# Tuning a nanobody against an HPt domain-containing protein

The starting nanobody lies across the helices of an HPt domain-containing protein, using all three CDRs and part of its framework.

Target: MEQPNLNYIKELSGGDAGFEKKLIGVVQTELPQEIAEYEGNMNDSAFAKAAENVHKIKHKLGIVGLEKGYELAIAYEDELKEGKSTLKEEFDSILTAVIHFIKDL

Starting nanobody: QVQLVESGGGLVQAGGSLRLSCAASGSIFDFYMMGWYRQAPGKQRELVATIFNDGLTLYADSVKGRFTISRDNAKNTVYLQMNSLKPEDTAVYYCRHSDPGGKSGKNYWGQGTQVTVSS

Here is the predicted structure of the unmutated complex.
């Protein structure tokens, strides 16, 4: 079972705790705003714009160690561009887990 | 496939400047983030600077205010402008691209370019 984690951030930071904190801060600042935009666009059925939001969000998923979540986000972005949203429930559950994770940091 | 080639290193006196370049080949230069790392003899490799695809930059405290990372997407190139160089900056400098997602998580590193700062 895949869980969000800091392993990739720690590897990127090379043991520099100050740099690690800065990377975490970028995620804590940007991801909630990107999710709010995504939710707004999905509520408006603006799937092409929502795909742009998912594009940005997937990078944050990768940074917090969600390799399978990143691959899901790629597929979800692609289907949104085609007007489909079959992966929405699974994607949204990942976002809930990540938001909870980054708040406890 | 990604290839990264660093250039611009050399010997410089303390207080001087150098500009490193990292030329990326392939279709992946629009990546989310790129970074510069350095490794001095007998020390672990350390992160120097990171630049995100939206232009946001992060620096190690030891170089903040002296080094500037930038990117030129038209040239598929990332730069590190190093000013006010100190002997402690002597190291091999590496450009890095890493795939934060994906099946195998691939990291692409350049061959490195030597920077030597004499007192």
């Amino acid at each position: 079972m895949e869980q969000p984690n800091l392993n990739y951030i720690k590897e990127l930071s090379g043991g520099d705790a100050g740099f690690e904190k800065k990377l975490i801060g970028v995620v804590q600042t940007e991801l909630p705003q990107e999710i709010a935009e995504y939710e707004g666009n999905m509520n408006d059925s603006a799937f092409a714009k929502a795909a742009e939001n998912v594009h940005k969000i997937k990078h944050k998923l990768g940074i917090v160690g969600l390799e399978k979540g990143y691959e899901l986000a790629i597929a979800y972005e692609d289907e949104l561009k085609e007007g489909k949203s079959t992966l929405k429930e699974e994607f949204d559950s990942i976002l809930t887990a990540v938001i909870h994770f980054i708040k406890d940091l | 496939q990604v290839q990264l080639v660093e250039s611009g290193g050399g010997l410089v006196q303390a207080g001087g400047s150098l500009r490193l370049s990292c030329a990326a080949s392939g279709s992946i230069f629009d990546f989310y983030m790129m970074g510069w790392y350095r490794q001095a003899p007998g020390k672990q490799r350390e992160l120097v600077a990171t630049i995100f695809n939206d232009g946001l930059t992060l620096y190690a405290d030891s170089v903040k205010g002296r080094f500037t990372i930038s990117r030129d997407n038209a040239k598929n190139t990332v730069y590190l402008q190093m000013n006010s160089l100190k002997p402690e900056d002597t190291a091999v400098y590496y450009c890095r691209h890493s795939d934060p997602g994906g099946k195998s998580g691939k990291n692409y590193w350049g061959q490195g370019t030597q920077v030597t700062v004499s007192s």

Numbering runs sequentially along each chain, not by an antibody scheme. Nanobody L47, T50, L56 and L58 cover a largely hydrophobic patch formed by target F19, K22, L23 and V26. Nanobody Y32, M33 and P100 meet at target I63, while nanobody D61 and R96 form salt bridges with target K22 and E11, respectively. Every structure here, and every gain, loss or tie, is computed rather than measured.

## Y32→Q

In CDR1, Y32 rests against target H59 and I63. With glutamine there, predicted binding is weaker than for the parent sequence, the best design so far. Q32 hydrogen-bonds to target H59 and Y70 but leaves I63, suggesting that polar contacts cannot replace the ring's packing.

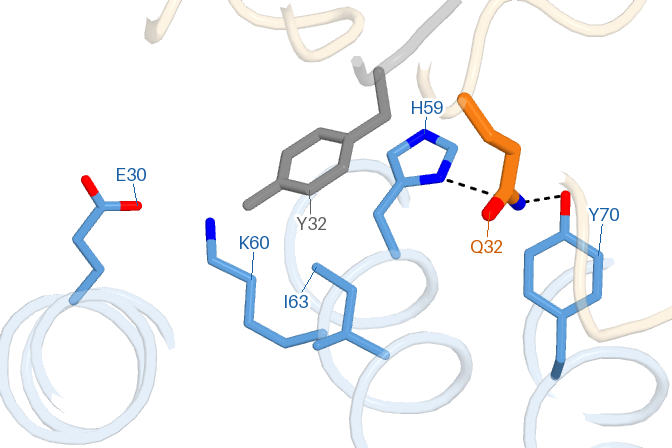
Y32→Q near target H59, I63 and Y70, with the old side chain gray, the new one orange and target residues blue. The close-ups each come from a single predicted structure, whose polar contacts are dashed; the text follows the consensus of the predictions, so the two can differ.

## S98→I and G102→K

In CDR3, S98 grazes target Y8 and L12, and G102 grazes target E67. Together the changes make a stronger predicted binder, which becomes the parent sequence. I98 packs against target L12, while K102 finds no lasting partner. Nanobody A60 also reaches target F19, and nanobody N107 hydrogen-bonds to target Y8. Added hydrophobic contact plausibly helps, though neither change is tested alone.

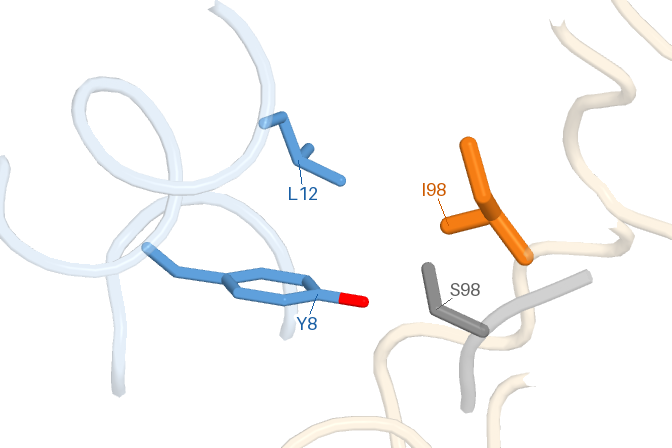
S98→I beside target Y8 and L12.

## Y32→W

Tryptophan replaces the tyrosine lying on target H59 and I63. Predicted affinity declines sharply. W32 keeps both partners, but nanobody N107 loses its bond to target Y8. The larger ring may fit only by disturbing CDR3.

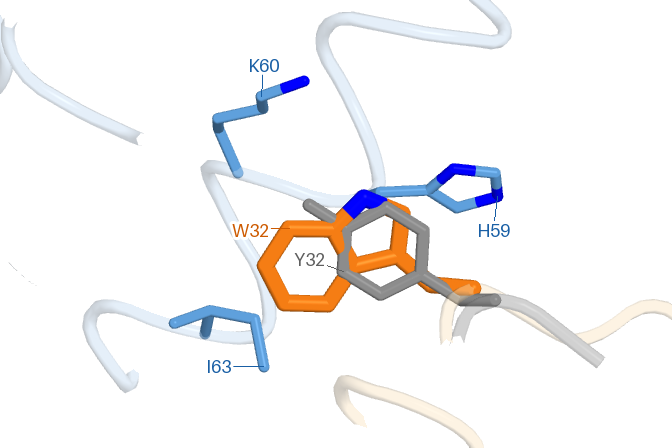
Y32→W beside target H59, K60 and I63.

## K102→R and S104→E

Neither of these CDR3 residues holds a steady contact with the target. The prediction places this design level with the parent sequence, which is retained. R102 lies against target E67 and forms a salt bridge with E71, while nanobody E104 stays free. An exposed ion pair may barely repay the cost of shedding water.

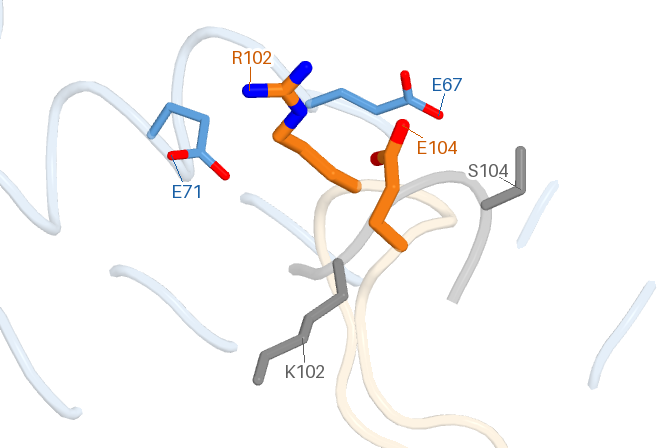
K102→R and S104→E with target E67 and E71.

## R96→N

R96 supplies CDR3's salt bridge to target E11. The asparagine variant's modelled binding is far weaker. N96 has no stable partner, and nanobody M33, Y37 and N107 lose contacts around target L12 and Y8. The long, charged arginine probably anchors this whole region.

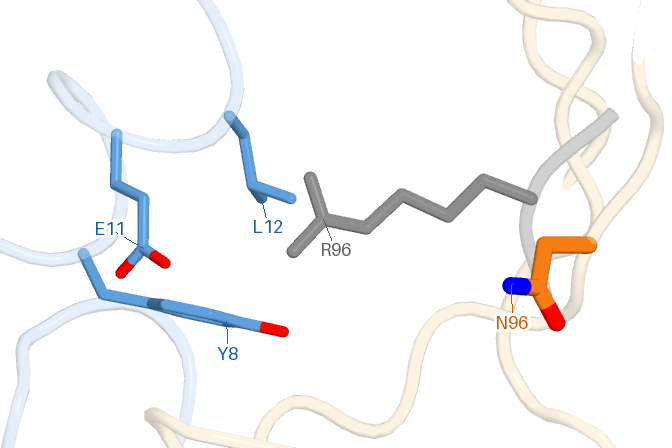
R96→N near target Y8, E11 and L12.

## I98→P

I98 sits against target L12. Proline renders the nanobody much less potent in the prediction. It still touches that leucine, but nanobody P100 leaves target I63 and nanobody A60 leaves target F19. Proline's constrained backbone likely reshapes the loop.

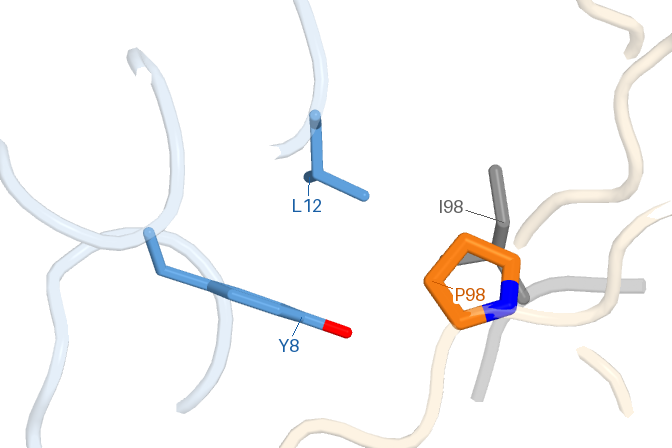
I98→P beside target Y8 and L12.

## N107→R

N107, in CDR3, hydrogen-bonds to target Y8. With arginine, computed affinity falls. R107 instead forms a salt bridge with target E11, and nanobody M33 loses target L12. Since nanobody R96 already pairs with that glutamate, the trade may offer little.

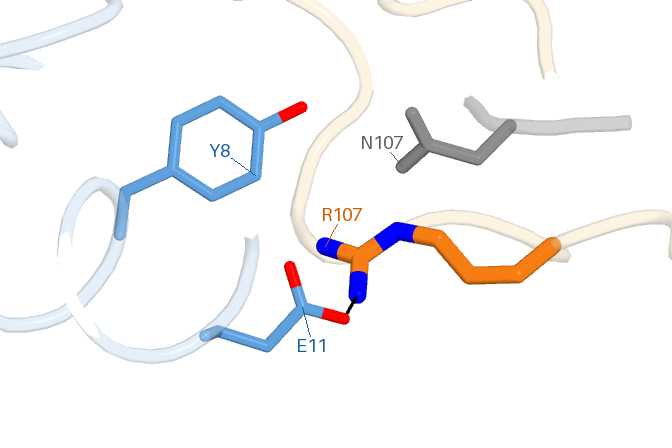
N107→R near target Y8 and E11.

## F52→I

F52, in CDR2, only brushes target L23. Isoleucine is predicted to fall far below the parent sequence. I52 brushes the same residue, so its direct contacts do not explain the drop. Nanobody L58 loses target V26, hinting that the ring supports neighbouring packing.

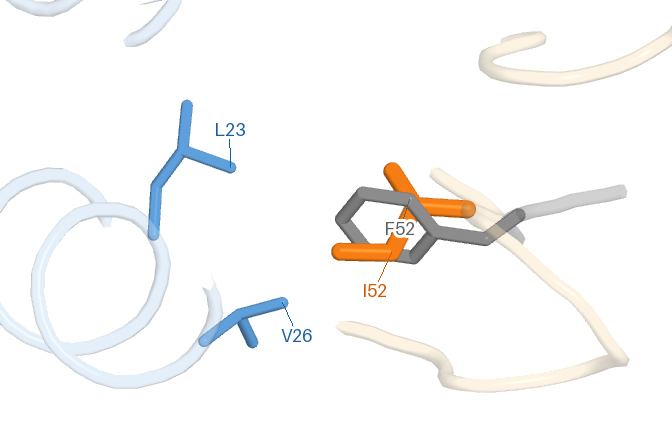
F52→I near target L23 and V26.

## Y32→H and D99→L

Y32 contacts target H59 and I63, while D99 in CDR3 skims target Y8 and Y70. Expected binding for this design is far weaker. No reliable binding arrangement emerges, so there are no new contacts to interpret, and neither change can be singled out.

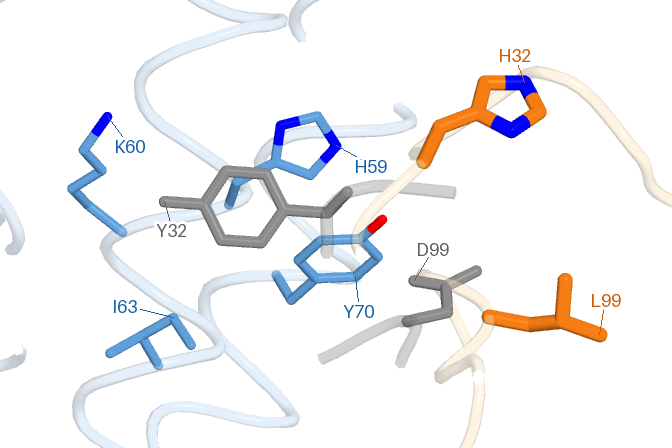
Y32→H and D99→L laid onto the parent's pose, near target H59, I63 and Y70.

## G105→M

G105, in CDR3, has no regular target partner. Methionine leaves the nanobody's predicted potency about the same, and is not kept. M105 settles against target Y8 and G62 as nanobody P100 gives up that tyrosine, so gain and loss may cancel.

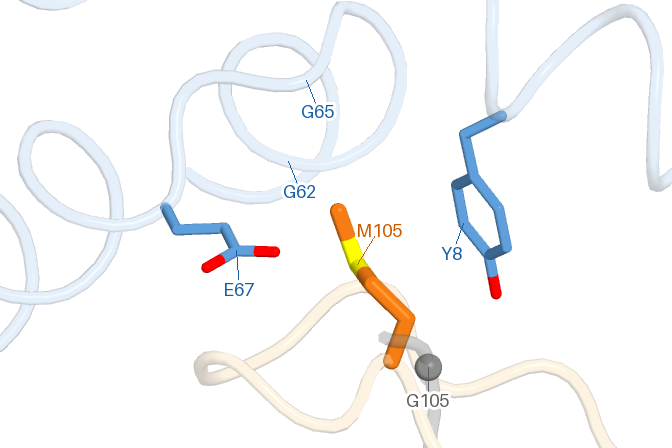
G105→M near target Y8, G62 and E67.

## M33→I and P100→M

M33 in CDR1 touches target L12, and P100 in CDR3 nestles among target Y8, G62 and I63. Predicted affinity drops steeply. The nanobody cannot be placed with confidence. Losing proline's rigidity could matter, but so could branching at position 33.

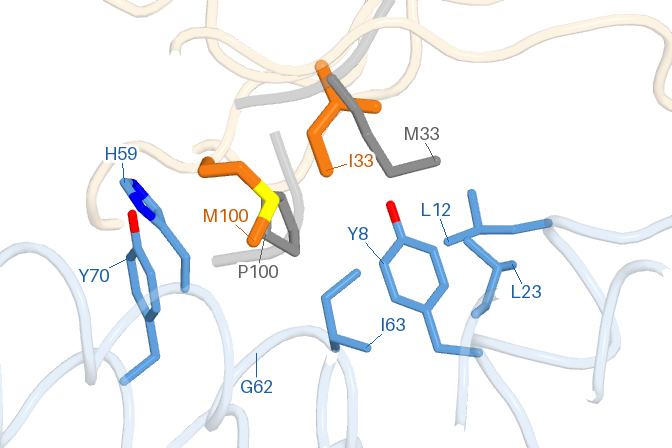
M33→I and P100→M laid onto the parent's pose, near target Y8, L12, G62 and I63.

## I98→G

This change removes the side chain covering target L12. The calculation puts it far below the parent sequence. G98 scarcely reaches target Y8 and L12, and some packing on target F19 and V26 goes too. Lost bulk and a looser loop probably both contribute.

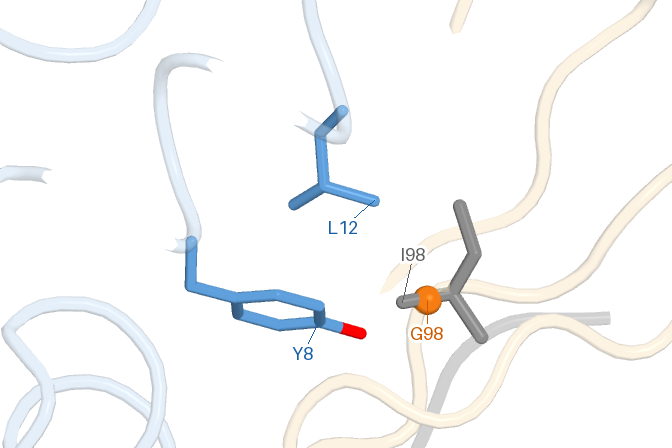
I98→G beside target Y8 and L12.

## Y59→D

In the parent sequence, CDR2's Y59 only lightly touches target F19 and K22. Predicted binding with aspartate is on par, so tyrosine stays. D59 hydrogen-bonds to target K22 through its backbone, which suggests that the side chain matters little.

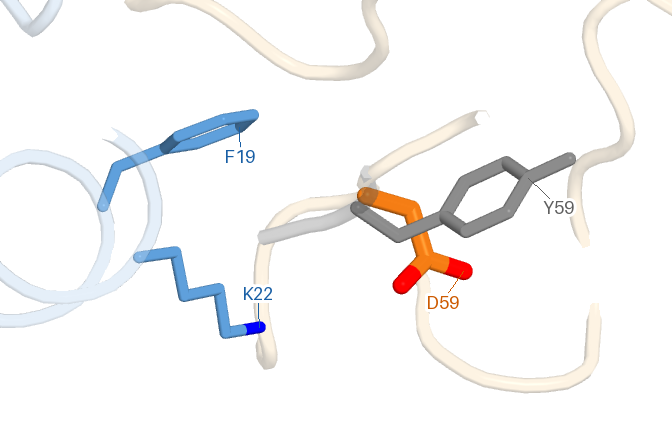
Y59→D near target F19 and K22.

## L58→I and I98→F

L58 in CDR2 spans target F19, K22 and V26, while I98 covers target L12. The pair makes a much weaker predicted binder. I58 exchanges target V26 for L23, and F98 spreads onto target Y8 and G62. Meanwhile nanobody P100 loses target I63, and nanobody N107 loses its hydrogen bond. Crowding in CDR3 or altered branching in CDR2 could be responsible.

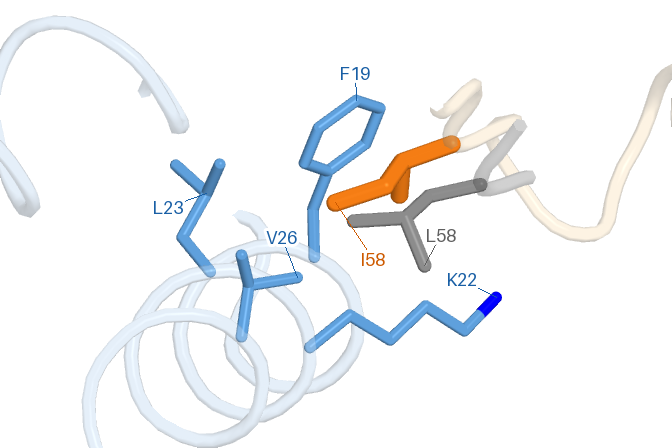
L58→I among target F19, K22, L23 and V26.

## G101→I

G101, in CDR3, makes glancing contact with target Y70 and E71. With isoleucine, predicted affinity improves, and this becomes the parent sequence. I101 packs against target E67 and Y70. Nanobody P100 trades target Y8 and G62 for Y70 and a backbone-to-backbone hydrogen bond with I63, while the backbone of nanobody D99 bonds to target Y8. The added side chain seems to reseat the loop favorably.

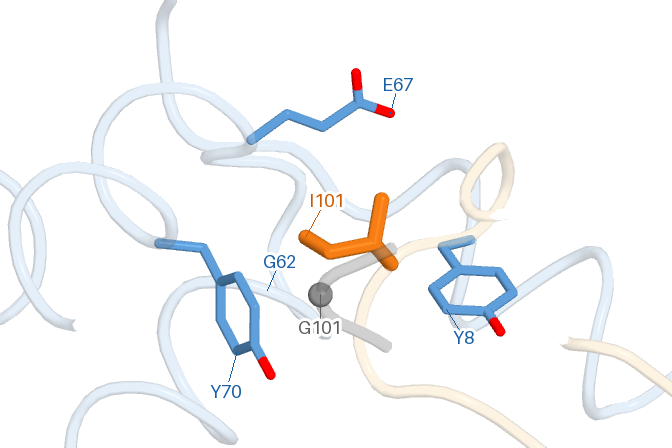
G101→I with target Y8, G62, E67 and Y70.

## M33→D

M33 now only grazes target L23. The prediction ranks aspartate far below the parent sequence. D33 hydrogen-bonds to target Y8, but the nanobody shifts and its Y32 comes off target H59 and I63. A charge is probably poorly tolerated beside this hydrophobic surface.

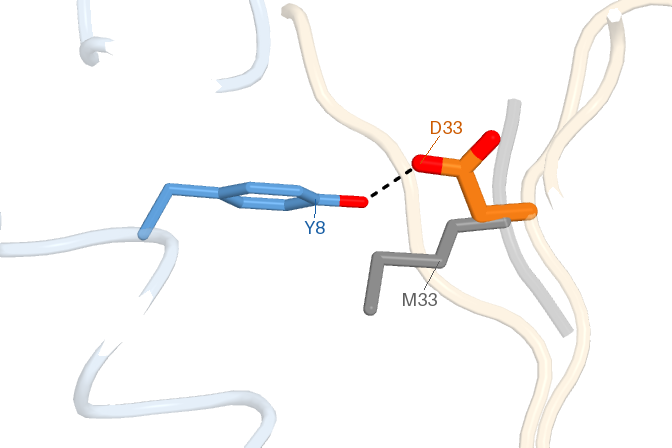
M33→D near target Y8, with the parent laid onto the new pose.

## The design with S98→I, G101→I and G102→K

The best design carries these three changes. It is predicted to bind far better than the start, with a confidently modelled interface.

Final nanobody: QVQLVESGGGLVQAGGSLRLSCAASGSIFDFYMMGWYRQAPGKQRELVATIFNDGLTLYADSVKGRFTISRDNAKNTVYLQMNSLKPEDTAVYYCRHIDPIKKSGKNYWGQGTQVTVSS

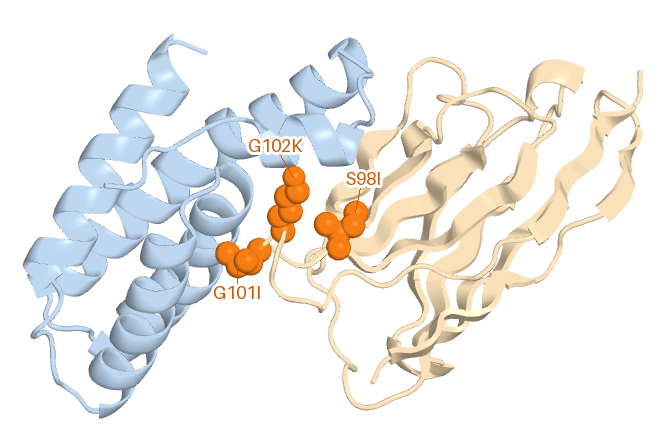
The whole final complex, with the target pale blue, the nanobody pale orange and the changed side chains as orange spheres.

## What this target wants

The predictions favor closely fitted hydrophobic side chains in CDR3: isoleucine at 98 against target L12, and isoleucine at 101 against target E67 and Y70. They also favor keeping nanobody Y32 on target H59 and I63, arginine at 96 for target E11, asparagine at 107 for target Y8, and phenylalanine at 52. Nanobody L58 covers the patch around target F19, and nanobody P100 sits by target H59, I63 and Y70. Both look worth keeping, though neither is changed alone.

The predictions disfavor glutamine or tryptophan at nanobody position 32, aspartate at 33, and glycine or proline at 98. Extra charges at the periphery bring no clear gain, and new polar contacts tend not to pay when they cost existing packing.